Q: The target is a DUF3109 family protein from Bacteroidota, possibly just one domain of it, and the binder is a 63-residue minibinder.

Target sequence: MFEIHDILISDDLYERKFLCDLNSCKGACCVEGDSGAPLEEEECSKLEEIFSDVRPYMRPEGIKAVQEQGVFVVDSDNDLVTPLVNNRECAYVYFAKDGGTRCAIESAYKEGKIDWKKPISCELFPVRVTEYPTFTAVNVQFLDICESACSLGKALEIPVYKFLKDPLIKRFGKEWYTEMEKIAGG

Starting design: QHRVTEERLIQLIKRVVREVEDEKVPEESVEQLLFLFRKSGHENFTPYGATAKDVIKKLKELQ

Predicted complex (target, then binder):
Amino acid sequence: MFEIHDILISDDLYERKFLCDLNSCKGACCVEGDSGAPLEEEECSKLEEIFSDVRPYMRPEGIKAVQEQGVFVVDSDNDLVTPLVNNRECAYVYFAKDGGTRCAIESAYKEGKIDWKKPISCELFPVRVTEYPTFTAVNVQFLDICESACSLGKALEIPVYKFLKDPLIKRFGKEWYTEMEKIAGG
Amino acid sequence: QHRVTEERLIQLIKRVVREVEDEKVPEESVEQLLFLFRKSGHENFTPYGATAKDVIKKLKELQ
Repeated sequence: MFEIHDILISDDLYERKFLCDLNSCKGACCVEGDSGAPLEEEECSKLEEIFSDVRPYMRPEGIKAVQEQGVFVVDSDNDLVTPLVNNRECAYVYFAKDGGTRCAIESAYKEGKIDWKKPISCELFPVRVTEYPTFTAVNVQFLDICESACSLGKALEIPVYKFLKDPLIKRFGKEWYTEMEKIAGG
Repeated sequence: QHRVTEERLIQLIKRVVREVEDEKVPEESVEQLLFLFRKSGHENFTPYGATAKDVIKKLKELQ
């Protein structure tokens, strides 16, 4: 474990390498868990602004879930999260013909309809950030779900901290990420 | 260099237990932190016991 500016960093960010395409694994975060994807307050306001541009990419079930619950919800822990369909999958997920899971927000972004890719928590997956009052912990969530979903994927042999460079910089800043690179030797 | 020592881990656990006592964080925060440390290459990290309850109890006794 390493520490940079009161941020504790698991060795898994340096030592864990993805053996498959993470695009197949990102659907796992959209269908797993007891609550939706965590949202910052700014991201909730963003979802309200852009929902009409995301809606064409959503399943009917997801649209209904948003109409009934809102573009975001407050869960039982008072956390801001995306709404779920039948208490299971994220309202913004859809399923491609190849059986892969896709995010409607990201699809609208890739087609140039919006200028926001998706929630930072979804960009960081499978990195989990835990906030404590005086420090932060950064870990890699168990990838067993991703490994089962990636049986046909090709290994990228890229450490987690390199693969997730852009979202890690977004979350913690460039100066912090430069120190991460120094730990790895370059 | 940036490597966390066991002394630092003990210091962080003591801090979080005090924050639980001050009602700033829930008791489950100690359990989550112990799990994180053990998963992160410190699988035998049991400075005051194996469970969050044991750690909290022991640190209260040392006050």

Where is the site?

A: It spans the target's N-terminal residues, Met1 to Asp12, the stretch from Tyr132 to Asn139, and helical Glu179 and Ile183. The binder meets it with an N-terminal loop and two helices. All structures and outcomes here are computed, not measured.

Q: What does Val4Ala do in the binder's loop?

A: It is predicted to impair binding. Val4 makes a backbone hydrogen bond to target Met1 and nestles against Met1, Phe2 and Glu3. With alanine, the model finds no reliable placement, perhaps because one methyl group fills too little space.

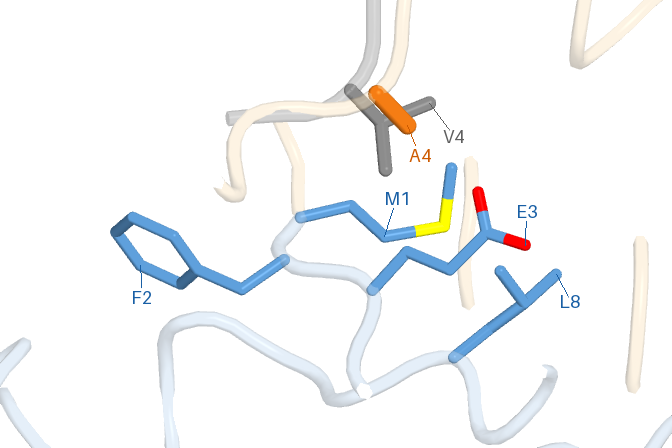
Val4Ala beside target Met1, Phe2, Glu3 and Leu8, with the old side chain gray, the new one orange and target residues blue. Dashes in these pictures mark polar contacts in a single prediction; a bond that most other predictions lack is treated as absent in the text.

Q: And Val4Asn?

A: It is a far poorer predicted binder, again without a dependable pose. Asparagine is near valine's size but polar, which suggests this spot needs hydrophobic bulk.

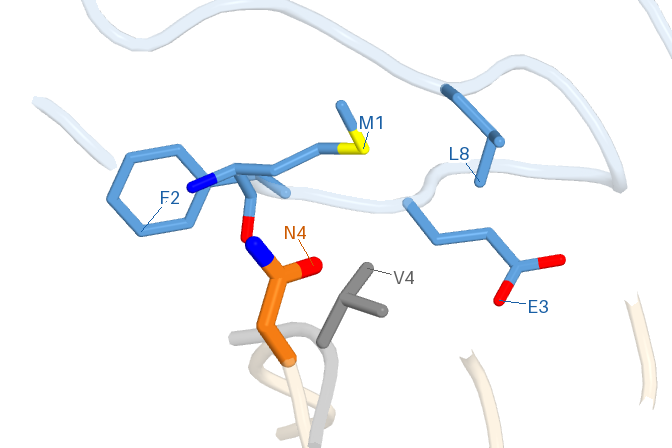
Val4Asn overlaid on the earlier pose, near target Met1, Phe2, Glu3 and Leu8.

Q: What about His2Pro?

A: Predicted binding is essentially unchanged, so the starting sequence remains the working design. Proline loses histidine's contact with target Phe2 but keeps the Ile183 contact and the backbone hydrogen bond to Glu3. The backbone may matter more than the side chain here.

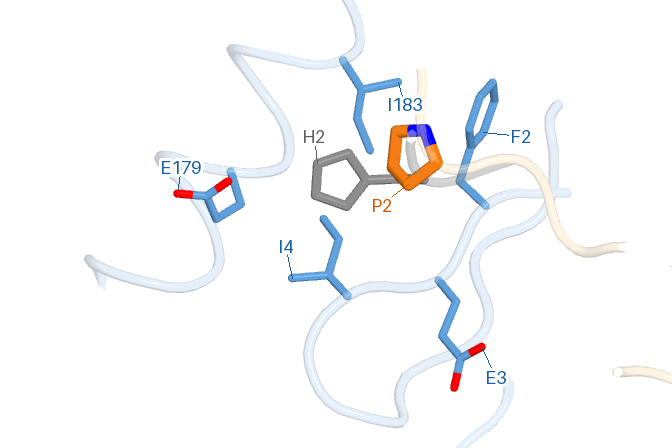
His2Pro near target Phe2, Glu3 and Ile183.

Q: How does Arg3Trp fare?

A: It scores below the working design. Arg3 lies against target Phe2 and forms a salt bridge with Asp11. Tryptophan cannot supply that charge, a plausible reason why its placement is uncertain.

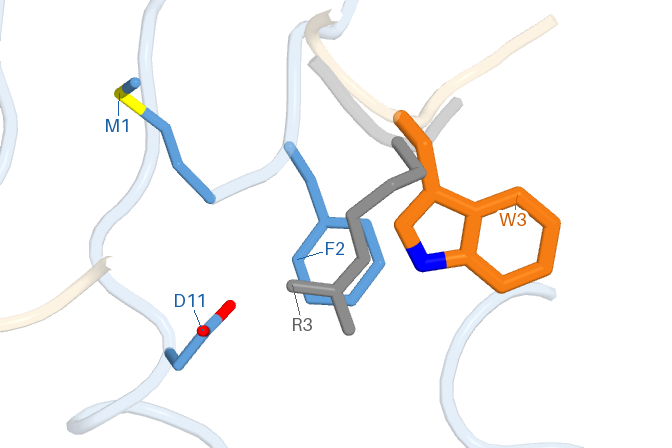
Arg3Trp with target Met1, Phe2 and Asp11.

Q: What comes of Val25Ala + Phe37Asn, in the second helix?

A: The pair scores about level and is not kept. Ala25 still touches target Pro133, but Asn37 only grazes Met1, whereas phenylalanine covers Met1 and Leu8. The binder shifts, bringing its Pro26 and Ser29 against target Tyr132 while Arg15 loses its hydrogen bond to Thr134. Gains may offset losses.

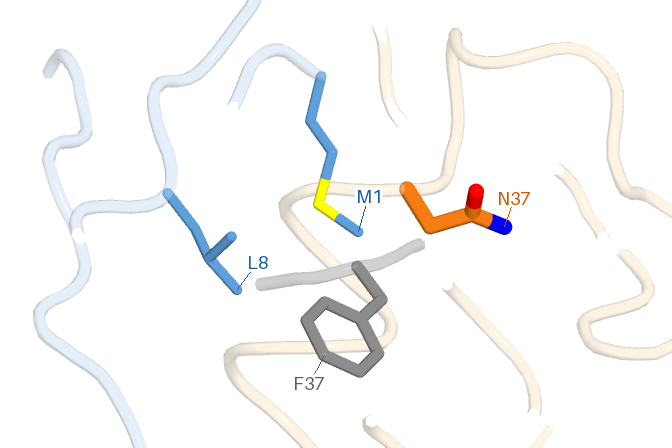
Phe37Asn beside target Met1 and Leu8.

Q: And Arg8Ile, in the first helix?

A: That is expected to reduce affinity. Arg8 forms salt bridges with target Glu3 and Asp6. Isoleucine offers these acids no partner, which may explain why the model cannot settle on a pose.

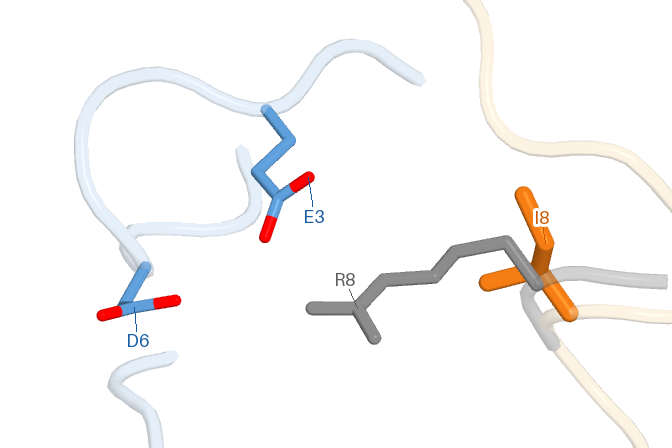
Arg8Ile facing target Glu3 and Asp6.

Q: What does Ser29Lys do?

A: It is predicted to improve binding greatly and becomes the working design. Serine hardly reaches target Tyr132. Lysine lies along it and hydrogen-bonds both to it and to the backbone of Glu131, so its reach probably helps in this pose. Elsewhere, binder Lys39 gains a salt bridge with target Asp12.

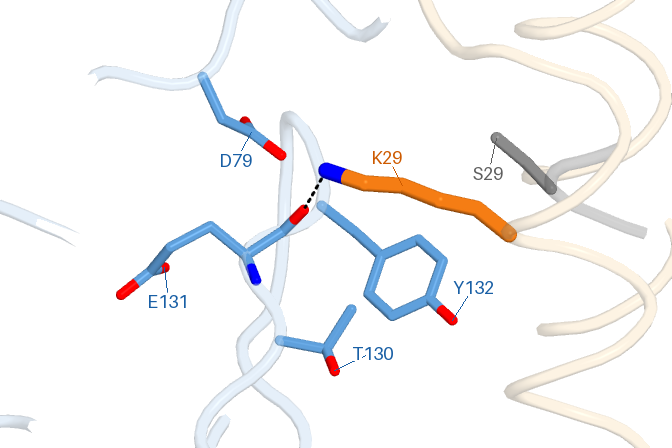
Ser29Lys among target Asp79, Thr130, Glu131 and Tyr132.

Q: How does His2Lys compare with that?

A: It makes no real difference to the prediction and is set aside. Lysine gives up target Phe2, adds a salt bridge with Glu179, and retains Ile4, Ile183 and the backbone bond to Glu3. A new charge pair need not bring a net gain.

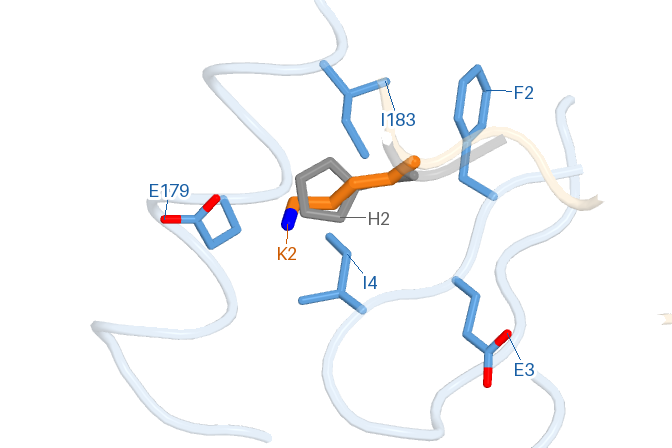
His2Lys near target Phe2, Glu3, Ile4, Glu179 and Ile183.

Q: What about Lys29Thr + Lys39Ile?

A: This design is much less likely to bind, by the model, and has no trustworthy pose. The mutations remove the lysine that bonds to target Glu131 and Tyr132, and the one that pairs with Asp12 and bonds to Val140's backbone. Either or both could be responsible.

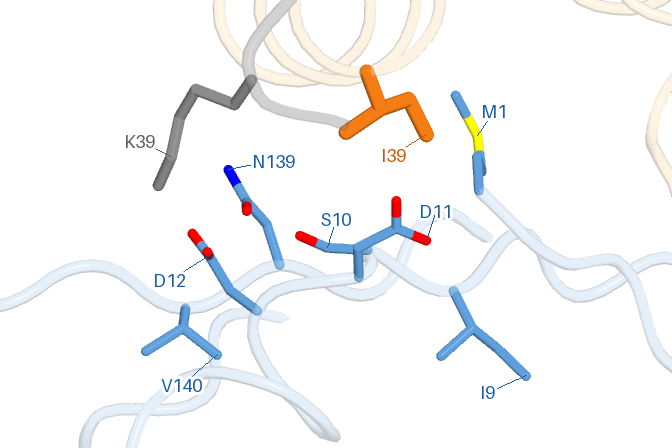
Lys39Ile overlaid on the earlier pose, near target Asp12, Asn139 and Val140.

Q: And Arg15Ser?

A: It scores far below the working design. Arg15 rests against target Thr134 and hydrogen-bonds to it, while serine, probably too short, scarcely makes contact. Binder Gln32 gains a hydrogen bond to Thr130, but Leu36 loses target Ala137 and Lys39 loses its bond to Val140.

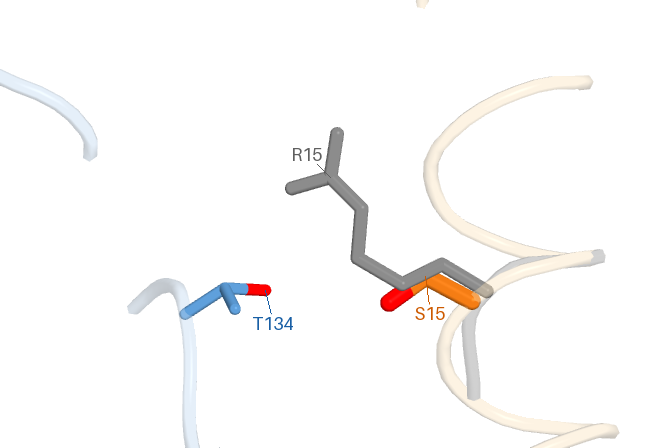
Arg15Ser next to target Thr134.

Q: What happens with Leu36Met?

A: It is expected to enhance affinity and joins Lys29 in the working design. Leucine touches target Met1, Ala137 and Asn139. Methionine keeps these and adds Leu8, Ile9 and Ser10. Its longer, flexible chain seems to fill the space between the two target segments better, though a few contacts elsewhere lapse.

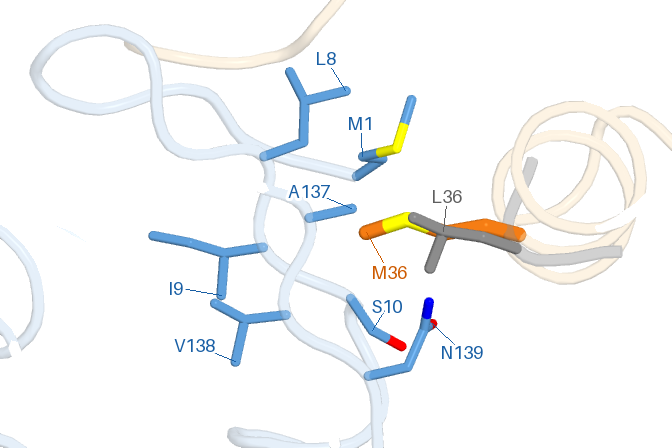
Leu36Met amid target Met1, Leu8, Ile9, Ser10, Ala137 and Asn139.

Q: How about Val4Met + Val25Trp?

A: Together they are predicted to impair binding severely, and no convincing pose emerges. The valines sit against the target's first three residues and Pro133, respectively. Larger side chains could crowd either spot, but the effects cannot be separated.

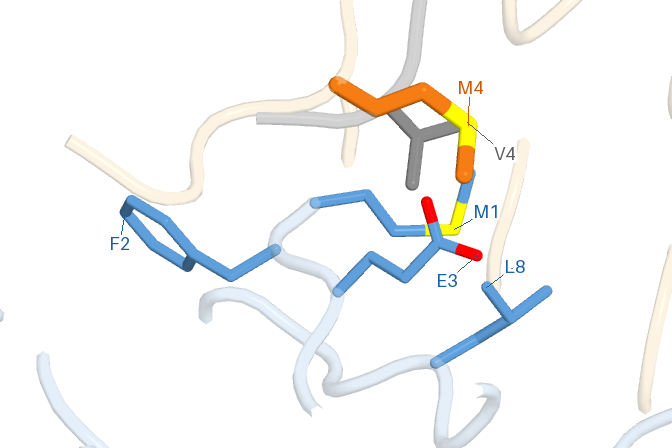
Val4Met beside target Met1, Phe2, Glu3 and Leu8.

Q: What does Lys29Phe do?

A: It gives a poorer predicted binder. The ring touches target Tyr132, Pro133 and Phe135, but lysine's hydrogen bonds to Glu131 and Tyr132 disappear. So do the links from binder Arg8 to target Asp6 and from Arg15 to Thr134. The ring may be disturbing how the binder sits.

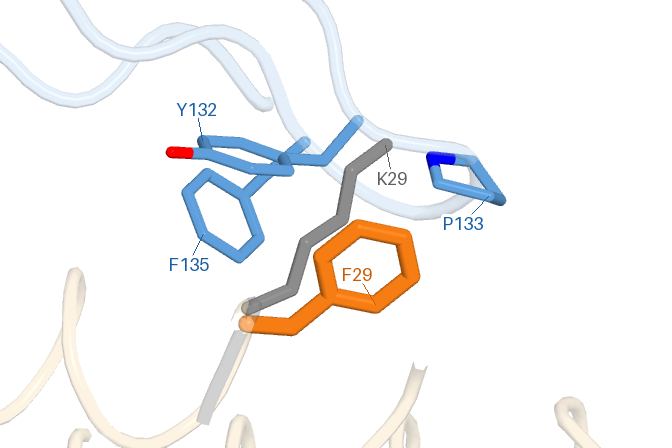
Lys29Phe with target Tyr132, Pro133 and Phe135, the old binder overlaid on the new pose.

Q: And Val16Phe?

A: It is expected to reduce affinity sharply. Val16 tucks against target Tyr132 and Phe135. With phenylalanine the binder cannot be placed reliably, suggesting there is no room for another ring.

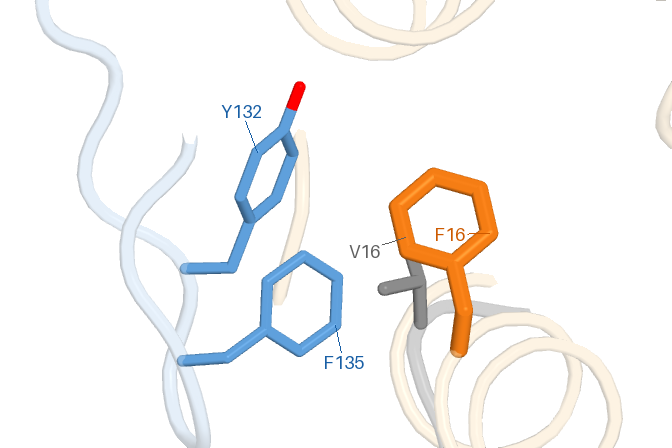
Val16Phe facing target Tyr132 and Phe135.

Q: What about Arg15Met?

A: It scores below the working design. Methionine preserves the contact with target Thr134 but not the hydrogen bond. Since serine's predicted penalty is larger, both length and a charged, hydrogen-bonding tip appear useful.

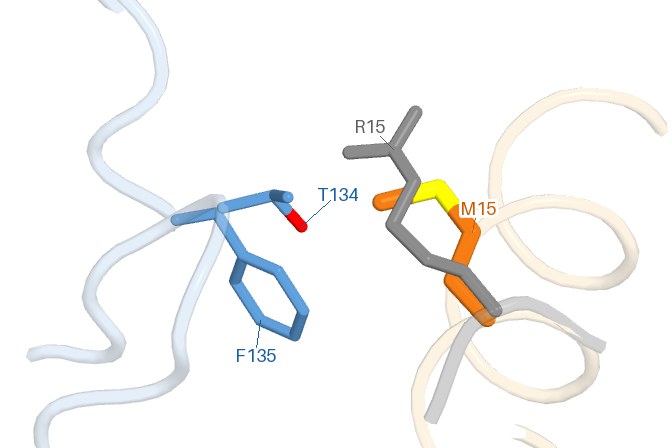
Arg15Met near target Thr134 and Phe135.

Q: How does Pro26Leu + Lys29Ser fare?

A: The pair is predicted to improve binding and is carried forward. Pro26 only brushes target Asp77, and leucine finds no consistent partner. The restored Ser29 touches Phe135, giving up lysine's bonds to Glu131 and Tyr132. Binder Arg15 trades its Thr134 hydrogen bond for a salt bridge with Asp6, replacing Arg8 there, and Val20 reaches target Pro133. These contacts do not clearly explain the gain, and neither mutation can be credited alone.

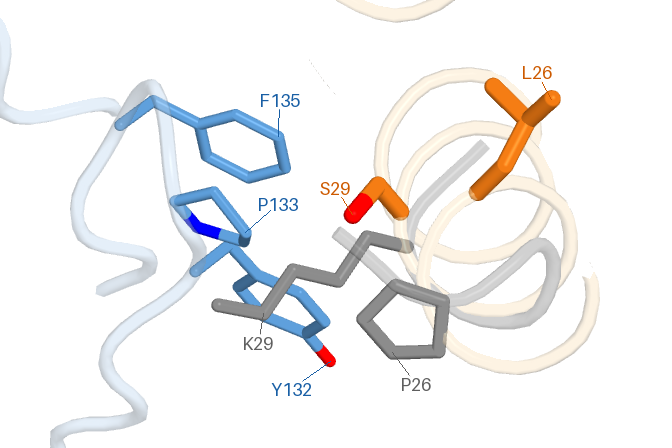
Pro26Leu + Lys29Ser with target Tyr132, Pro133 and Phe135, the old binder overlaid on the new pose.

Q: And Val4Ile?

A: Predicted binding holds about steady, and valine stays. Isoleucine, also branched and hydrophobic, preserves the contacts with target Met1, Phe2 and Glu3, including the backbone bond. Binder Ser40 loses a hydrogen bond to Met1's backbone.

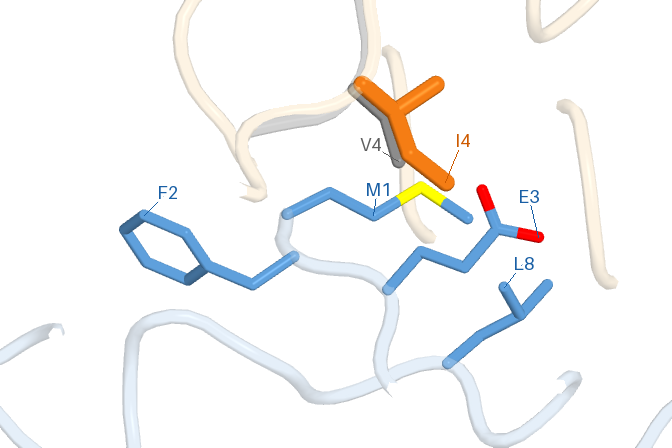
Val4Ile beside target Met1, Phe2, Glu3 and Leu8.

Q: Which design is best overall?

A: The one with Pro26Leu + Leu36Met, with position 29 back at serine. It is a far better predicted binder than the start, and its modelled interface is confident.

Final design: QHRVTEERLIQLIKRVVREVEDEKVLEESVEQLLFMFRKSGHENFTPYGATAKDVIKKLKELQ

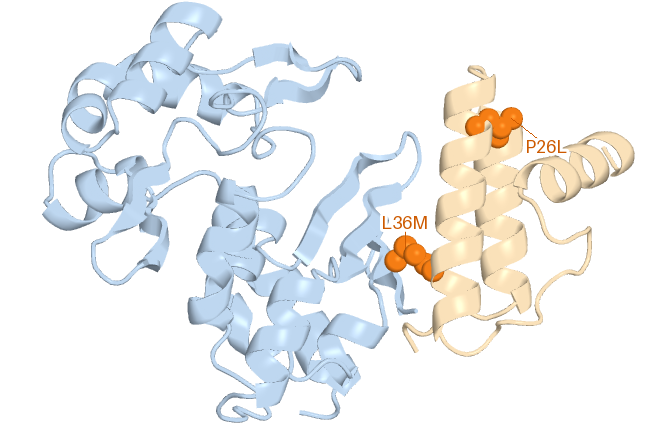
The final complex, with the target pale blue, the binder pale orange and side chains that differ from the start as orange spheres.

Q: So what does this target want from a binder?

A: The predictions favor a loop whose backbone pairs with target Met1 and Glu3, with valine or isoleucine at binder position 4. They favor arginines at 3, 8 and 15, facing target Asp11, Glu3, Asp6 and Thr134. Compact Val16 suits target Phe135, and flexible Met36 suits the space bounded by Met1, Leu8 and Ala137. Lys39 pairs with target Asp12, though it is never changed alone.

Position 2 is tolerant, while position 29 depends on context: lysine beats serine in the starting background, yet serine does well alongside Leu26 and Met36. The predictions argue against alanine or asparagine at 4, uncharged replacements for those arginines, and phenylalanine at 16 or 29.